Side-chain swaps in a minibinder for a Pristionchus MPN domain-containing protein

The target was an MPN domain-containing protein from Pristionchus, possibly a single domain of it.

Target sequence: MTIDVDTLPYATIVLHALKYPAKAVYGLLLGEAKGSKVKVSNVVPLAHEASPLSPSLEIALTLVSSRPNGESIVGVYYAPQNLKETGASPTAIRLAQKISAINGCPATIVELQNVKLEGGCQNECLIGRQSNEGAWKEVSISASQDTLTTVSLAAQRRLHRDVVDFENHLDAPESDFYNAALASSILESY

Starting binder sequence: NSYEEQIEKLTEIVYKTYTEKQVEKVLEILDEHAEYLDEQWKVFKKIIKKALKLHKKENKKKKKQ

Here is the predicted structure of the unmutated complex.
């Protein structure tokens, strides 16, 4: 089982966590799942508050699922609030289970390792988790040097300030939680 | 701005951003959670209901031309 994360989603996950360094953040993974291979081509930032029982995540799933496009929701990403937190997030597991129920196949979890962000975001910092026979199993996620350079430059340009998650959208519905403008800025920053 | 002016502004934004079907589905989810909504979510539900009314009103106008 492999998980490939493109440069844009990789950078957006890191930037989301950098925008809210004292909070856990969550979002959706978009892409394709074919057999044992998962490819993440985009993300949708959802939340920066710990609220696993809020209707906001179910509403966001509904809105994203209703988009006309070729990308499927393949999983969730998560960055923990506490650097010393161990184990998979209960909220991320609940989201993954909801996505699995909708899709009829297992969803993927991508976790950001906050400790790896030190030193200007130049290190690989994402790991995958996939369900295998009821147990969550860690899956390595490699990042190309181009990806790591793009992430580091985006952080230096303070692009994390421009991330819009669904919680931001609820407070200011004119904001675009699909982050089309941010995506353009990220891809120009290498 | 008054509270009601803010509600009307947000209603117009939601009406223009979401389709009628999306608004209907969001309202269904909010209704399923109605007993547990805090005050912020109750205000959002009010905005969603208003946006649905705008969609239905505009669709009636389009049928009449």
């Amino acid at each position: 089982m492999t998980i490939d994360v493109d440069t844009l989603p990789y950078a957006t996950i890191v930037l989301h966590a950098l925008k809210y360094p004292a909070k856990a953040v969550y979002g959706l993974l978009l892409g394709e799942a074919k057999g044992s291979k998962v490819k993440v081509s985009n993300v949708v930032p959802l939340a920066h508050e710990a609220s696993p029982l809020s209707p906001s995540l179910e509403i966001a799933l509904t809105l994203v699922s209703s988009r006309p496009n070729g990308e499927s929701i393949v999983g969730v990403y998560y960055a923990p609030q506490n650097l010393k937190e161990t184990g998979a997030s209960p909220t991320a597991i609940r989201l993954a289970q909801k996505i699995s129920a909708i899709n009829g196949c297992p969803a993927t979890i991508v976790e950001l390792q906050n400790v790896k962000l030190e030193g200007g975001c130049q290190n690989e910092c994402l790991i995958g988790r996939q369900s295998n026979e009821g147990a969550w199993k860690e899956v390595s996620i490699s990042a190309s040097q181009d990806t790591l350079t793009t992430v580091s430059l985006a952080a230096q340009r303070r692009l994390h300030r421009d991330v819009v998650d669904f919680e931001n959208h609820l407070d200011a519905p004119e904001s675009d939680f699909y982050n089309a403008a941010l995506a353009s800025s990220i891809l120009e920053s290498y | 701005n008054s509270y009601e002016e803010q509600i009307e502004k947000l209603t117009e934004i939601v009406y223009k951003t979401y389709t009628e079907k999306q608004v209907e589905k969001v309202l269904e989810i909010l209704d399923e959670h109605a007993e547990y909504l805090d005050e912020q979510w109750k205000v959002f539900k009010k905005i969603i209901k208003k946006a649905l009314k705008l969609h239905k009103k505009e669709n009636k106008k389009k049928k009449k031309q």

All structures and binding effects described here were computed, and none was measured.

The first trial made the swap K25→N in the binder's second helix, where the lysine lay against target T62. The variant scored below the starting design, and the model could not place it reliably on the target. Asparagine may be too short to replace the hydrocarbon stem that lysine offered the threonine.

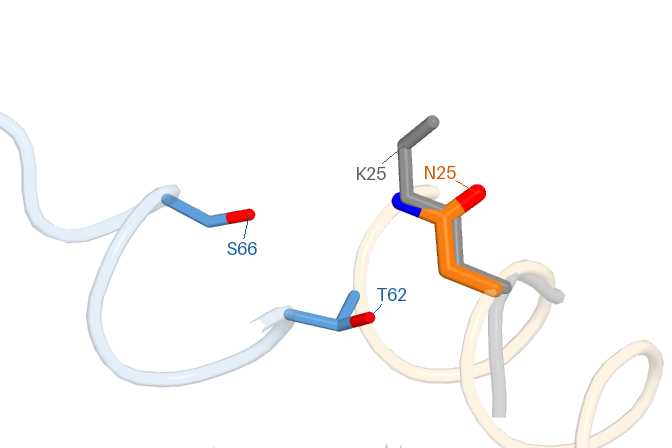
K25→N beside target T62 and S66, with the old side chain in gray, the new one in orange and target residues in blue. Dashes in these pictures mark polar contacts in a single prediction; only those that persist from model to model count as bonds in the text.

The second trial combined H33→F + L37→Y. H33, in the second helix, rested on target P55, which L37 in the following loop only grazed. The pair was predicted to impair binding and left the binder's position uncertain. Two bulkier side chains may have crowded the proline, although neither could be blamed individually.

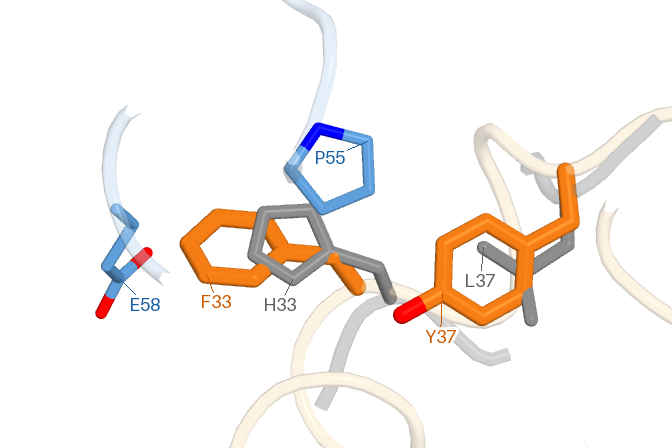
H33→F + L37→Y near target P55 and E58, overlaid on the earlier pose.

Q22→S + I29→R altered two positions in the second helix. Q22 touched target L63 and hydrogen-bonded to S66, while I29 lay across target E58, I59 and T62. This variant ranked worse, and no dependable complex emerged. Serine may have fallen short of S66, or arginine may have suited the nonpolar contact with I59 poorly despite the acidic E58 nearby.

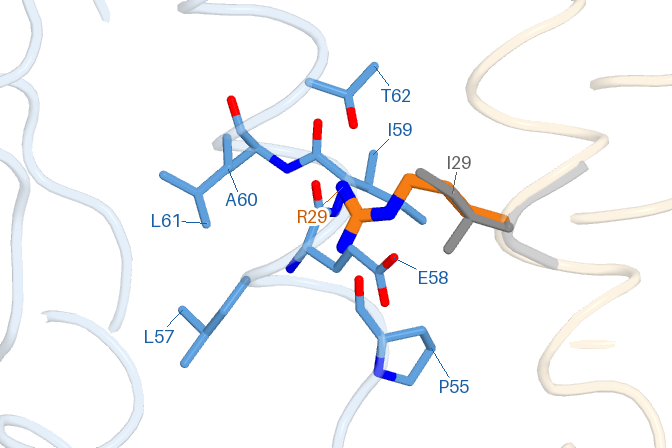
I29→R near target E58, I59 and T62, overlaid on the earlier pose.

The fourth trial paired L30→A in the second helix with F44→Y in the third, replacing residues that met target I59 and L170, respectively. By the model, the result was less likely to bind. Its placement was unresolved, but lost nonpolar surface at position 30 and an added hydroxyl beside a target leucine were both plausible costs.

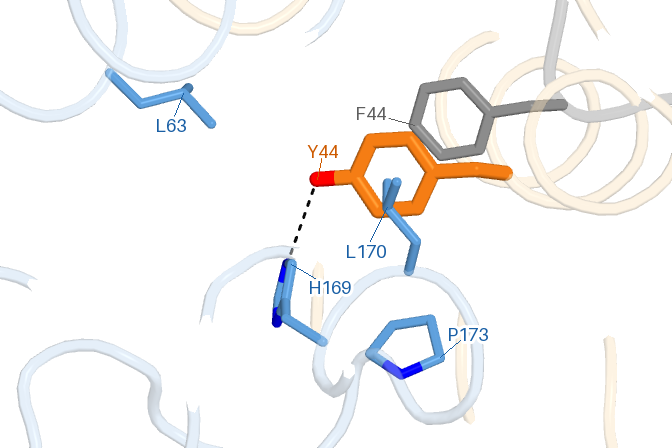
F44→Y with target L63, H169, L170 and P173.

L30→F changed only the leucine resting on target I59. It scored below the starting design, again without a trustworthy pose. Phenylalanine is also hydrophobic, so the result suggested that this site depended on size and shape as well.

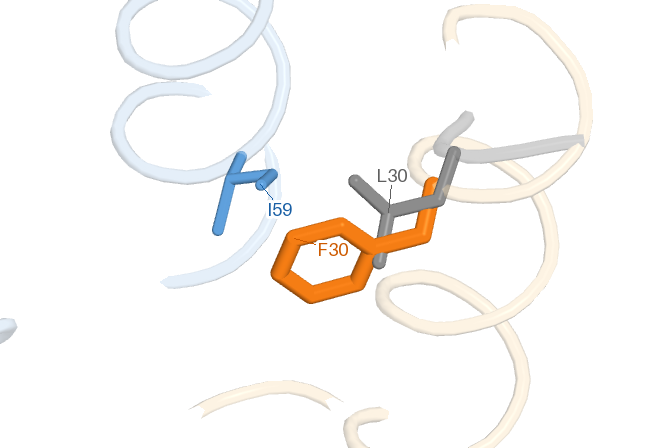
L30→F beside target I59.

The sixth trial, L52→A, shortened a third-helix residue that had no persistent contact with the target. The variant ranked far better and became the working design. The alanine also stayed clear of the target, while binder H33 gained a contact with target S54, which hardly explained so large a change. Alanine favors helices, and an indirect effect on the binder's fold was possible.

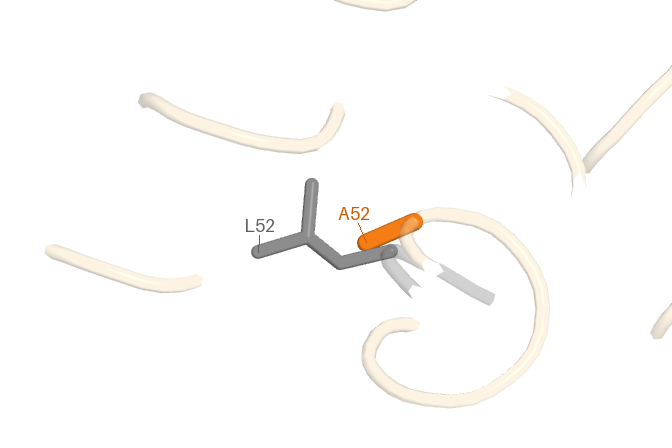
L52→A, with no target residue close enough to be drawn.

E8→Q + L10→M was then applied to the first helix, where E8 had no lasting target contact and L10 lay against target P173. The pair was predicted to improve binding and joined L52→A in the working design. Q8 remained off the interface and M10 kept the proline contact; binder L37 now met target P55, and H33 lost S54. Removing a negative charge may have helped opposite an acidic target surface, or flexible methionine may have fitted better, but the two effects were not separated.

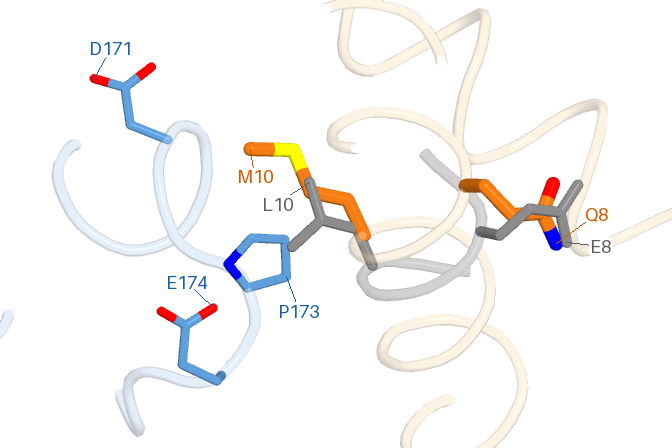
E8→Q + L10→M with target D171, P173 and E174.

The eighth trial, W41→L, replaced a third-helix tryptophan that spanned target P55, S56, I59, F166 and L170. The variant scored above the working design, and the swap was carried forward. Leucine retained P55, S56 and L170 but gave up I59 and F166, and binder L37 lost its contact with P55. A smaller nonpolar side chain may have let the helix settle more comfortably, even though it touched less of the target.

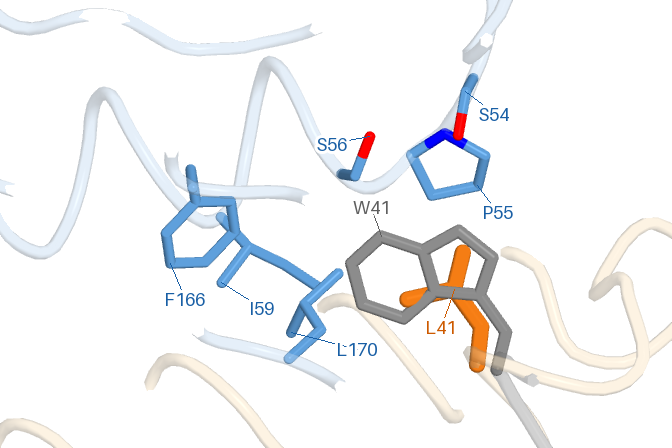
W41→L among target S54, P55, S56, I59, F166 and L170.

M10→S returned to the first-helix position facing target P173. The ranking was essentially unchanged, and the working design kept methionine. Serine still touched the proline, suggesting that a long hydrophobic side chain was not required here.

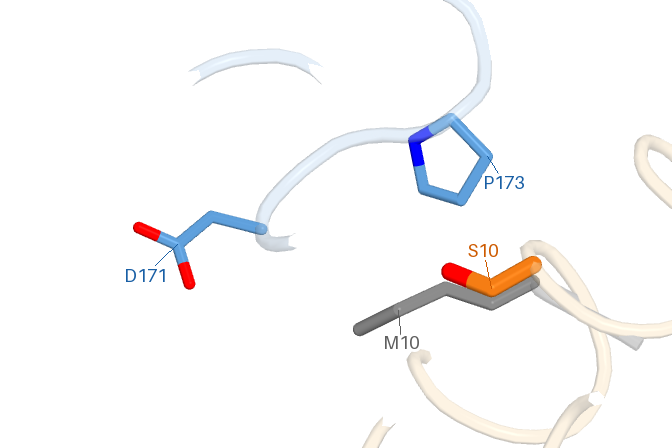
M10→S near target D171 and P173.

In the tenth trial, H33→N exchanged the ring lying on target P55 for a small amide. The variant scored about level with the working design and was not adopted. Asparagine maintained the contact, and binder L37 reached P55 again. A compact polar side chain appeared sufficient at this position.

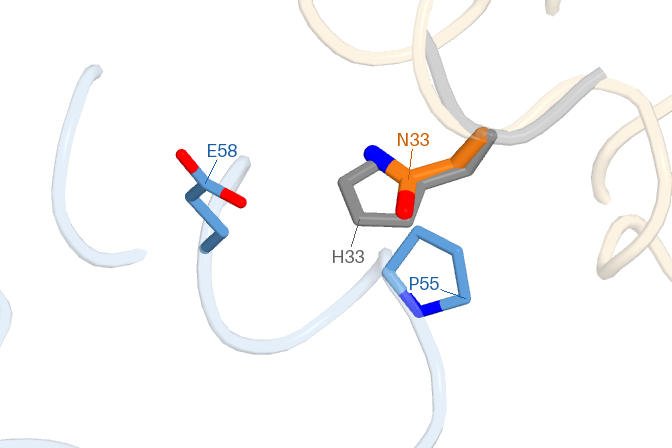
H33→N near target P55 and E58.

F44→L removed the aromatic ring that the third helix set against target L170. The model judged this variant far less likely to bind and found no convincing placement for it. Leucine preserved the nonpolar character, so the reach or flat face of phenylalanine probably mattered.

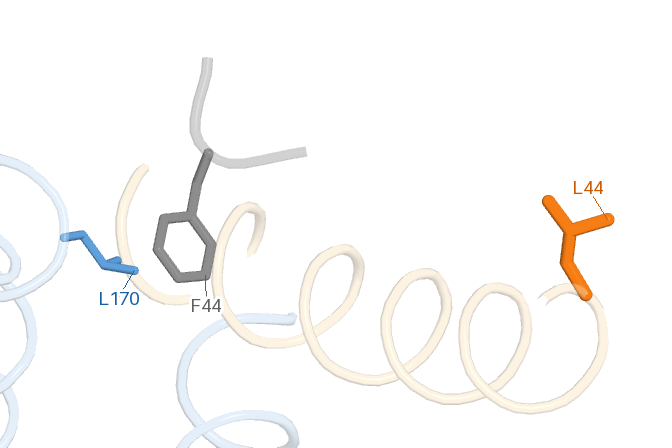
F44→L beside target L170, overlaid on the earlier pose.

The twelfth trial joined L30→M + H33→Y, at the binder's contacts with target I59 and P55, respectively. It ranked far worse than the working design, with no reliable pose. Methionine may have fitted I59 less well than branched leucine, or tyrosine may have been too large beside P55. Both readings agreed with earlier trials, but the pair could not distinguish them.

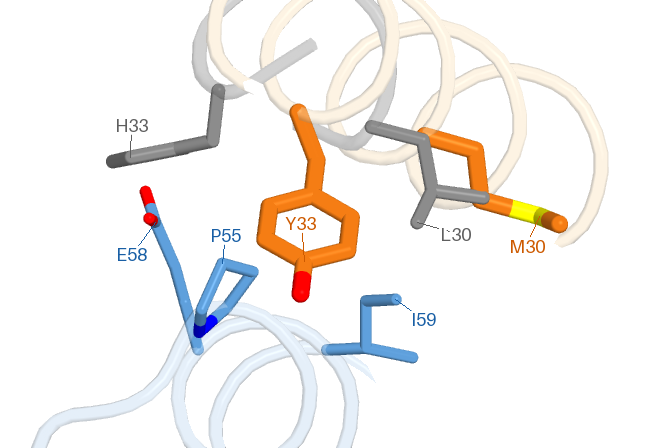
L30→M + H33→Y with target P55, E58 and I59.

I29→Q placed an amide where the isoleucine had covered target E58, I59 and T62. The swap was predicted to impair binding severely, and the arrangement of the complex became uncertain. Together with the earlier variant containing arginine, this suggested a need for a nonpolar side chain against this target helix.

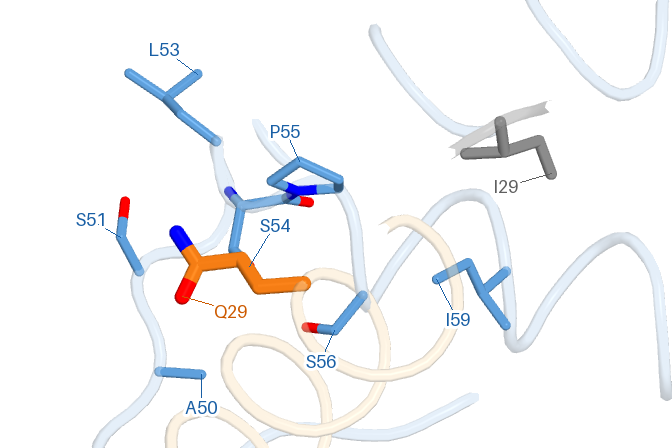
I29→Q near target P55, S56 and I59, overlaid on the earlier pose.

F44→R introduced a positive charge at the binder's contact with target L170. It scored far below the working design and yielded no credible pose. A charged group is probably a poor partner for that leucine, and neither arginine, leucine nor the tyrosine-containing pair had matched phenylalanine.

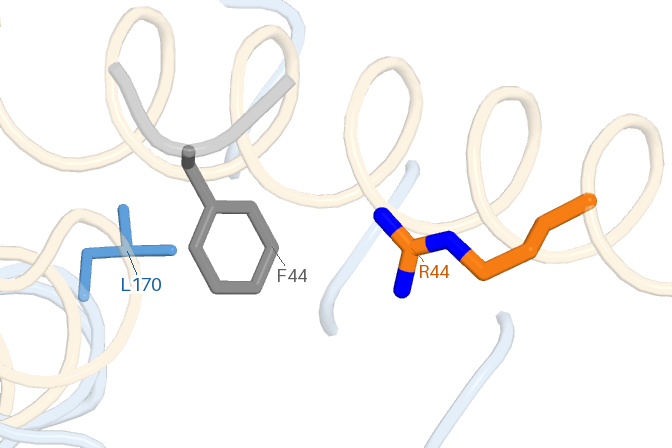
F44→R beside target L170, overlaid on the earlier pose.

Y18→H changed the loop between the first two helices, where the tyrosine leaned on target L63 and hydrogen-bonded to H169. By the model, the variant was much less likely to bind, and its position could not be established. The shorter, more polar histidine probably could not serve both partners at once.

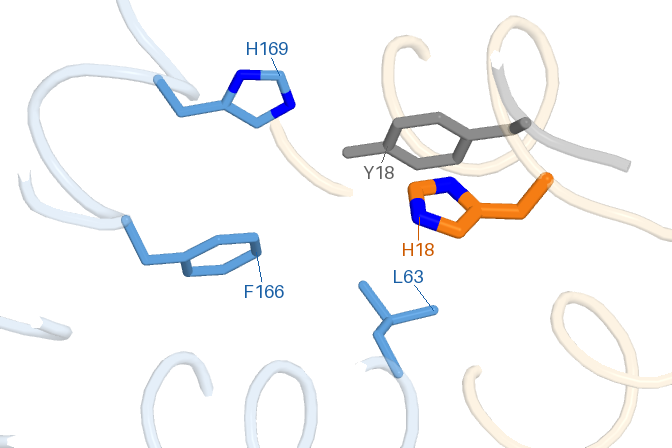
Y18→H with target L63, F166 and H169.

The best design overall carried E8→Q + L10→M + W41→L + L52→A. It ranked far better than the starting design, and its interface was predicted with confidence.

Final binder sequence: NSYEEQIQKMTEIVYKTYTEKQVEKVLEILDEHAEYLDEQLKVFKKIIKKAAKLHKKENKKKKKQ

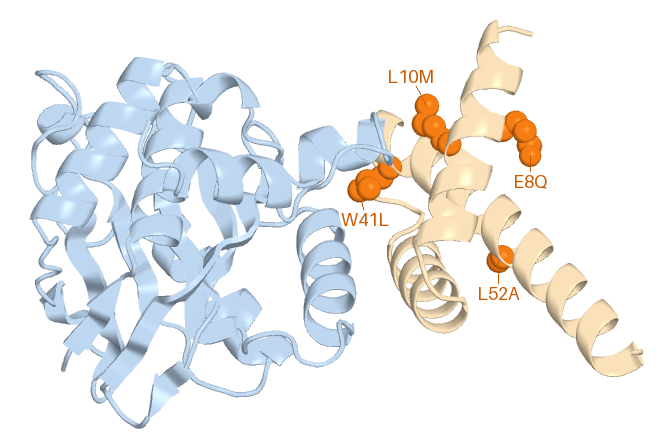
The final complex, with the target in pale blue, the binder in pale orange and side chains that differ from the start as orange spheres.

For this target, the predictions favor well-fitted nonpolar side chains around its I59, L63 and L170. On the binder, that means isoleucine at 29, leucine at 30, phenylalanine at 44 and leucine rather than tryptophan at 41. Tyrosine at 18 supplies both a ring for target L63 and a hydrogen bond to H169, and lysine at 25 provides a long stem for target T62. Binder Q22 and Q40 add hydrogen bonds to target S66 and to E167 and D171, respectively, though neither was tested alone. Positions 10 and 33 tolerate small polar residues, and away from the interface alanine is preferred to leucine at 52. The predictions argue against polar residues at 29, a smaller or charged residue at 44, histidine at 18, asparagine at 25 and phenylalanine at 30, and less certainly against large aromatic rings at 33.